Target, a carboxymuconolactone decarboxylase family protein from Shimia: MPNFPLHTPETAPQKARMILEQTQKRLGFIPTMYAKQAEAPVLLETYRLVDAAFETTSLAPMERLVVLMTVSRYHNCDFCMSAHSWRAQASKLPNDLRNALRAGVPTGDIRLDALADFAHAMVDKRGEVSNADVQAFMDAGFDQRQALEIIVGIAAKIMTNFTNRLASTPPNPQFGSENLWTADPKTTETQG

Starting design, a 63-residue minibinder: MTLDEFRLRLIEIAFSGSDAAVELFEEAKKQGYLTDEEIETLEKIKDSDDYIVKYREFLKEAK

Predicted structure:
Amino acid sequence: MPNFPLHTPETAPQKARMILEQTQKRLGFIPTMYAKQAEAPVLLETYRLVDAAFETTSLAPMERLVVLMTVSRYHNCDFCMSAHSWRAQASKLPNDLRNALRAGVPTGDIRLDALADFAHAMVDKRGEVSNADVQAFMDAGFDQRQALEIIVGIAAKIMTNFTNRLASTPPNPQFGSENLWTADPKTTETQG
Amino acid sequence: MTLDEFRLRLIEIAFSGSDAAVELFEEAKKQGYLTDEEIETLEKIKDSDDYIVKYREFLKEAK
């Protein structure tokens, strides 16, 4: 297996160094995903731009989290599911909601569940969702703009989920054991 | 903006490094989620190192 090193600011290609340094200052640690992406600075730079763009969409912060976790769970990304679990906990999100997103089961909120279903359909069908999929999304109160805005979040998560699956990115110790997530091999087999 | 959405947005901004914090604090004040004193605290935290950790601690103490 090729080795994908966990970069530090001292080992990283020059174009990634400042990003790693600024992130260390802001967070008190470097996400191991950033440390892996730093091998290809254009990937780290582009991911951050796309992630920042997703923050500017018309989706509410809760809705953005639902999209990110749904797509990350679809891709069996342990790192991203753990990181988003940590962010949810840090935000004092109700445990029932956090746990439903981790398990990939309905939250019980009709709007959030329709959003998760649509995001799942988009990745699963590679964008070829049915008219019924779109209608269910619209019936839940979303619009055409938001259907397109979700693609920005999907793109961000492809850049992260693929990085972490390819490079076997370990979780950061700062996430804590209660936020770790691991794809269930039996669940993975049933998705196939 | 609900209180849960304010908390999610605060942590999101801290993680991404976005410069949207001033707008967030102003909206949260309008909604009654933050006092002037709490805004001063959050602004000082934003100017310091490790501010995602300090924001997390702030949220633990908030009611």

The site was mostly helical. Helix 1 of the binder ran from the target's Pro61 and Met62, past Glu55 and Arg64, to Leu27 and Trp86. Binder helix 4 and its flanking loops met the target at Lys25 to Leu27 and along the stretch from Trp86 to Lys92. All structures and binding changes here were computed, not measured, with each outcome resting on how a model rated the predicted interface. Each variant was made from, and compared with, the best design so far, called the parent.

## Variant 1: R9F and R56H

Binder Arg9, in helix 1, formed a salt bridge with target Glu55 and lay against Pro61, close to the like-charged Arg64. Binder Arg56, in helix 4, hydrogen-bonded to target Gln89 and touched Ala90.

Predicted affinity was far lower, and the starting design remained the parent. The variant could not be placed reliably on the target. Phenylalanine cannot form a salt bridge and histidine has less reach than arginine, so either substitution could have been responsible.

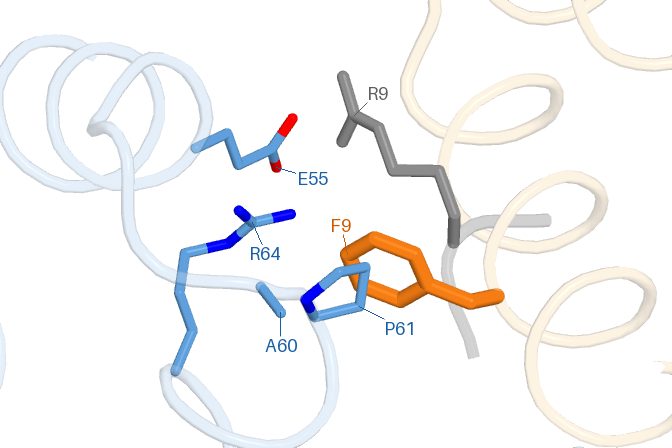
R9F near target Glu55, Pro61 and Arg64, overlaid on the parent's pose, with the old side chain gray, the new one orange and target residues blue. Throughout, dashed lines are the polar contacts of just the one model drawn; the discussion ignores those that don't recur across predictions.

## Variant 2: R9L and G17R

Leucine replaced binder Arg9, the partner of target Glu55, while arginine replaced Gly17, a binder loop residue that only grazed target Arg26.

The modelled interaction became much weaker, and the pair was dropped. No dependable binding geometry emerged. Position 9 had again lost its charge, but a new positive charge near target Arg26 may also have been unfavorable.

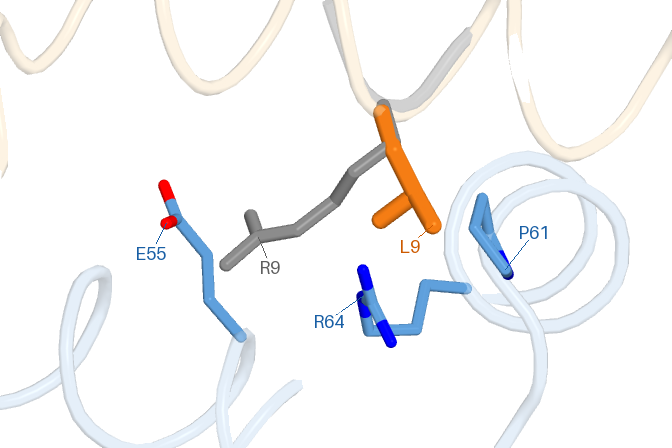
R9L near target Glu55, Pro61 and Arg64, overlaid on the parent's pose.

## Variant 3: R7K and I11L

Both positions lay in binder helix 1. Arg7 rested against target Ser91 and the like-charged Lys92, and Ile11 sat on target Arg87, Ala90 and Ser91.

These substitutions were expected to hurt badly and were not kept. The model found no convincing arrangement for the complex. Lysine keeps the charge but loses the flat guanidinium group, and leucine keeps the volume but branches farther from the backbone. Shape may therefore have mattered at one or both positions.

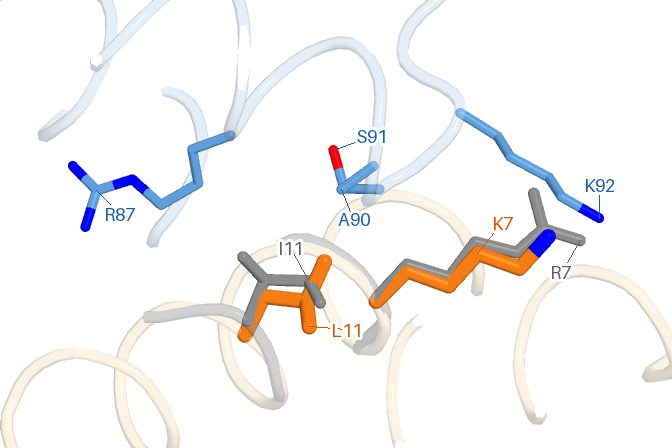
I11L and R7K with target Arg87, Ala90, Ser91 and Lys92.

## Variant 4: F15L

The ring of binder Phe15, in helix 1, lay among target Leu27, Pro31, Trp86 and Arg87, while its backbone hydrogen-bonded to Arg26.

The predicted effect was strongly negative, so phenylalanine stayed. The variant's position on the target was uncertain. Leucine is hydrophobic but smaller and not aromatic, and it probably filled this pocket too poorly to anchor the helix.

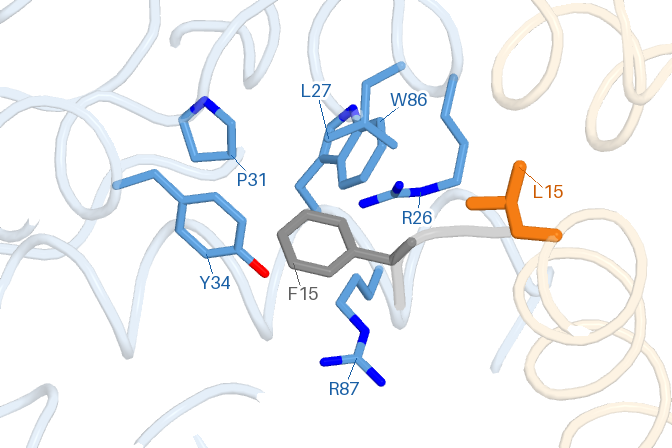
F15L among target Leu27, Pro31, Trp86 and Arg87, overlaid on the parent's pose.

## Variant 5: E12R and L59M

Binder Glu12, in helix 1, made a salt bridge with target Arg64 while lying against the like-charged Glu55. Binder Leu59, in helix 4, used its backbone to hydrogen-bond to target Lys92.

This variant was far inferior by the score and was set aside. It had no trustworthy docked structure. An arginine at position 12 might pair with target Glu55, but it would also face Arg64 with a like charge. That repulsion was a plausible cause, although L59M could have contributed.

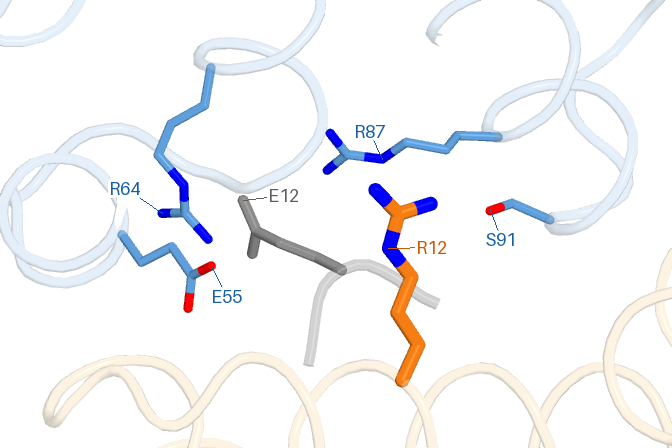
E12R near target Glu55 and Arg64, overlaid on the parent's pose.

## Variant 6: E5D and A62R

Binder Glu5, early in helix 1, touched target Pro61. Ala62, in the binder's closing loop, made a backbone hydrogen bond to target Lys92.

Predicted affinity was higher, and this variant became the parent. Asp5 kept the contact with target Pro61 and added a hydrogen bond to the backbone of Met62, which binder Asp4 now touched too. Binder Arg62 simply retained the backbone bond to Lys92. The shorter aspartate may have held its carboxylate at a better distance from the target backbone, but the pairing left the credit unassigned.

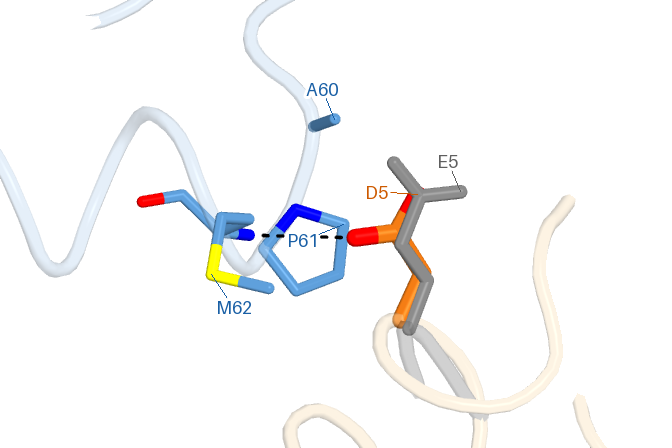
E5D beside target Ala60, Pro61 and Met62.

## Variant 7: L59M

The substitution of binder Leu59, whose backbone bonded to target Lys92, was now made alone.

The modelled interaction got weaker, and leucine was retained. Met59 preserved the backbone bond, and binder Arg56 recovered a hydrogen bond to target Gln89 that the parent lacked, so the contacts did not explain the decline. The loss was smaller than in variant 5, which suggested that E12R had done harm there, although the parents differed.

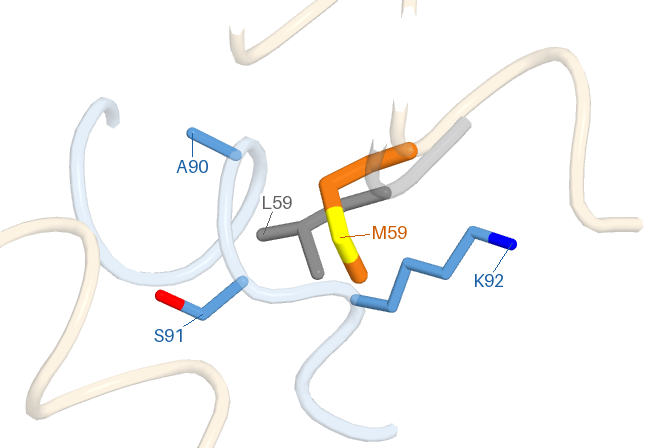
L59M beside target Ala90, Ser91 and Lys92.

## Variant 8: A14P

Binder Ala14, late in helix 1, hydrogen-bonded through its backbone to target Arg26.

Proline here was expected to hurt severely, and the parent stood. The model could not settle on a binding mode. Proline lacks an amide hydrogen and tends to distort helices, so it probably disturbed the backbone that engaged Arg26 and carried the neighboring binder Phe15.

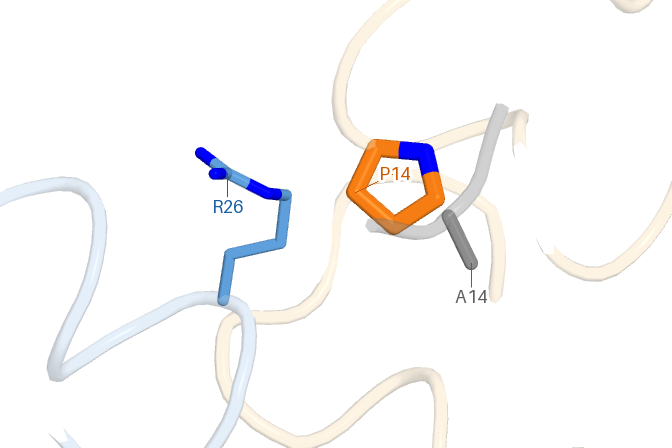
A14P near target Arg26, overlaid on the parent's pose.

## Variant 9: G17Y

Tyrosine replaced binder Gly17, in the loop after helix 1, where contact with target Arg26 had been marginal.

Predicted affinity was much lower, so glycine was kept. No reliable complex was obtained. The loop may have needed glycine's backbone freedom or had no room for a large side chain. Either reason would also apply to G17R, so variant 2 could not be read as a clean test of binder Arg9.

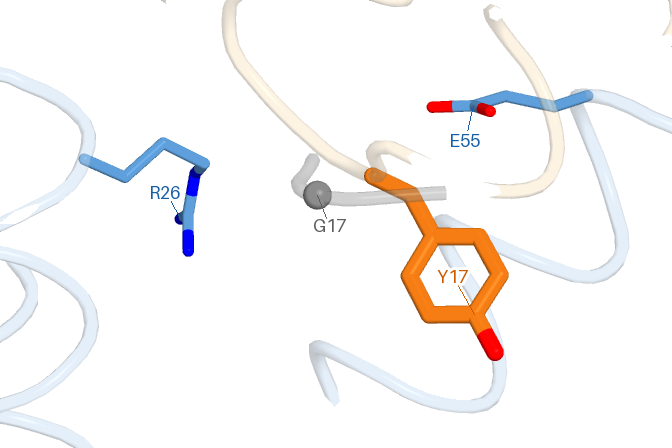
G17Y near target Arg26 and Glu55, overlaid on the parent's pose.

## Variant 10: I11V and E57D

Binder Ile11 nestled against target Arg87, Ala90 and Ser91. Binder Glu57, in helix 4, had no persistent partner on the target.

The predicted effect was positive, and both substitutions passed into the new parent. Val11 touched the same target residues and Asp57 stayed clear of the interface, so the contacts offered no explanation. Valine keeps the beta branching that leucine lacked in variant 3, and a compact branched residue may suit this surface. Neither substitution at position 11 was tested alone, however.

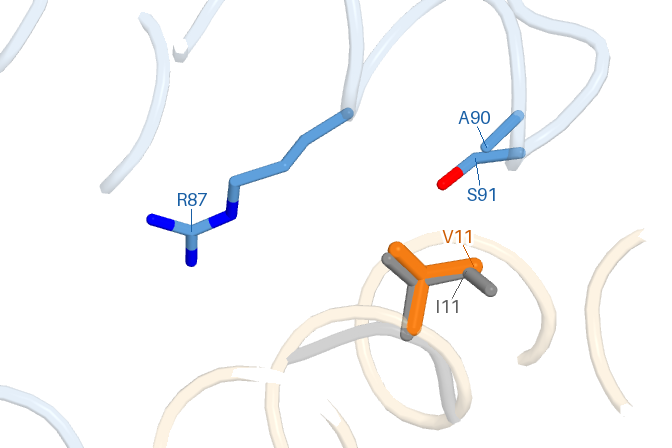
I11V against target Arg87, Ala90 and Ser91.

## Variant 11: R7H and E12R

In this parent, binder Arg7 lay against target Ser91, with a backbone hydrogen bond between them, and near Lys92. Binder Glu12 still paired with target Arg64 beside Glu55.

The modelled interaction became far weaker, and neither substitution was adopted. The binder's placement was unresolved. E12R had now accompanied large losses with different partners, consistent with a need for the salt bridge to Arg64. Yet replacing Arg7 had also accompanied a large loss in variant 3, so histidine remained a suspect.

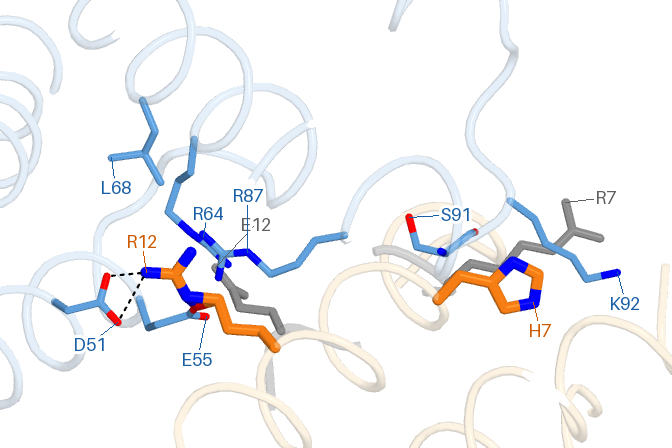
E12R and R7H with target Glu55, Arg64, Ser91 and Lys92.

## Variant 12: R56N

Binder Arg56 reached from helix 4 to target Ala90, without a hydrogen bond to Gln89 in this parent.

By the score, asparagine was greatly inferior, and arginine stayed. Asn56 only brushed target Trp86 and Ala90, and binder Asp50 lost a hydrogen bond to the backbone of target Gly28. New contacts of binder Asp4 with target Leu93 and binder Arg7 with target Lys92 did not compensate. Arginine's long side chain probably helped seat helix 4, a role that the shorter histidine of variant 1 may also have missed.

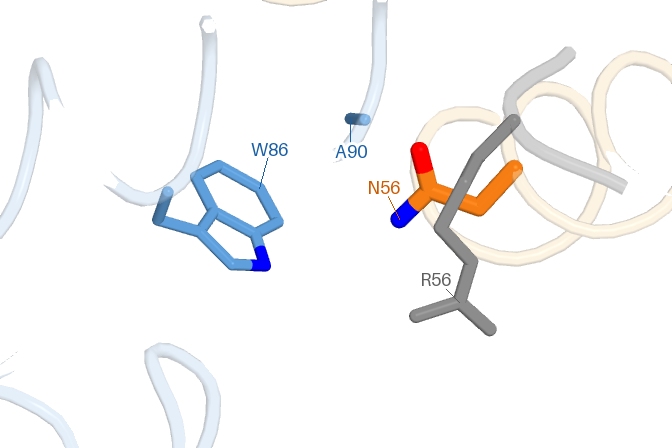
R56N beside target Trp86 and Ala90.

## Variant 13: D5S

Binder Asp5 sat against target Pro61 and hydrogen-bonded to the backbone of Met62.

The substitution had a large negative predicted effect and was discarded. Ser5 still touched Pro61, but the hydrogen bond disappeared, as did the contact of binder Asp4 with target Met62. Serine was probably too short, and it lacked the carboxylate. Since glutamate had not made this bond either, aspartate seemed to combine the appropriate length and chemistry.

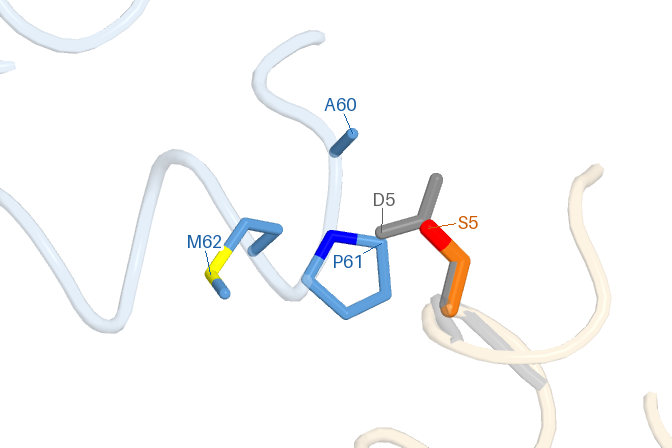
D5S beside target Ala60, Pro61 and Met62.

## Variant 14: D4L and K60L

Binder Asp4, in helix 1, touched target Met62, while binder Lys60, in helix 4, made only glancing contact with target Lys92.

The two leucines were expected to hurt considerably, and the parent was unchanged. Neither found a lasting partner, and binder Leu8 lost contact with target Leu93. Added hydrophobicity thus brought no new packing at these positions, and one or both substitutions may have shifted how the binder sat.

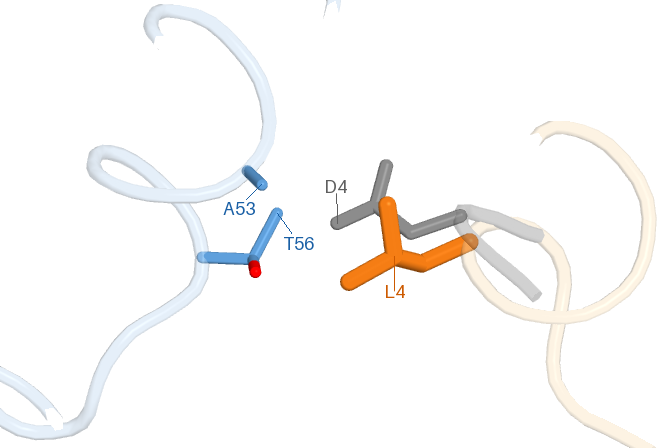
D4L with target Ala53 and Thr56, the parent overlaid on the variant's pose.

## Variant 15: F15W

In this parent, binder Phe15 contacted target Leu27, Trp86 and Arg87 and kept its backbone bond to Arg26.

With tryptophan, the modelled interaction got stronger, and the substitution was kept. Trp15 retained those contacts and extended to target Phe29, Pro31 and Phe175, while binder Arg7 came to rest against target Lys92. The larger indole probably filled the pocket more completely, matching the predicted order of leucine below phenylalanine below tryptophan.

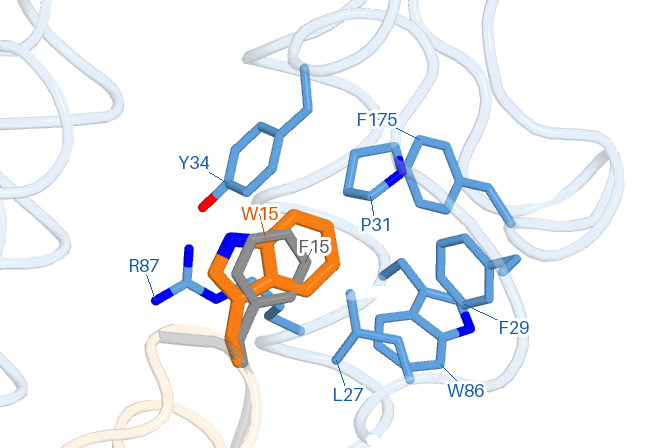
F15W among target Leu27, Phe29, Pro31, Trp86, Arg87 and Phe175.

## The final design

Variant 15 was the best overall, carrying E5D, I11V, F15W, E57D and A62R. Its interface was modelled with confidence, and its predicted affinity was far higher than that of the starting design.

Final sequence: MTLDDFRLRLVEIAWSGSDAAVELFEEAKKQGYLTDEEIETLEKIKDSDDYIVKYRDFLKERK

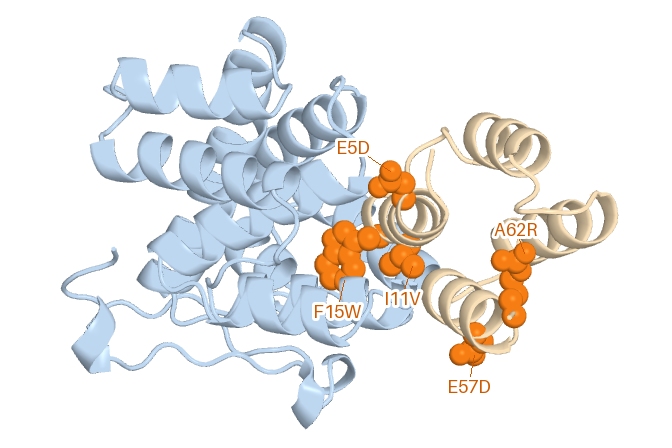
The final complex, with the target pale blue, the binder pale orange and the side chains that differ from the start as orange spheres.

## What the target wanted

The predictions favored a large aromatic residue at binder position 15, in the pocket around target Leu27, Phe29 and Trp86. They also favored aspartate at position 5 for the backbone of target Met62, and a long arginine at 56 over target Ala90. Paired substitutions gave weaker support for valine at 11, arginine at 7, and the salt bridges from binder Arg9 to target Glu55 and binder Glu12 to target Arg64. Binder Leu8 and Ile52 supplied hydrophobic contacts, and Asp50 and Tyr51 made backbone bonds to target Lys25 and Arg26, but none of these was varied.

The predictions argued against a smaller residue at binder position 15 or 56, serine at 5, proline at 14, bulk in place of Gly17 and methionine at 59. Less directly, they disfavored removing the charge at 9, reversing it at 12, and placing leucines at 4 and 60 together.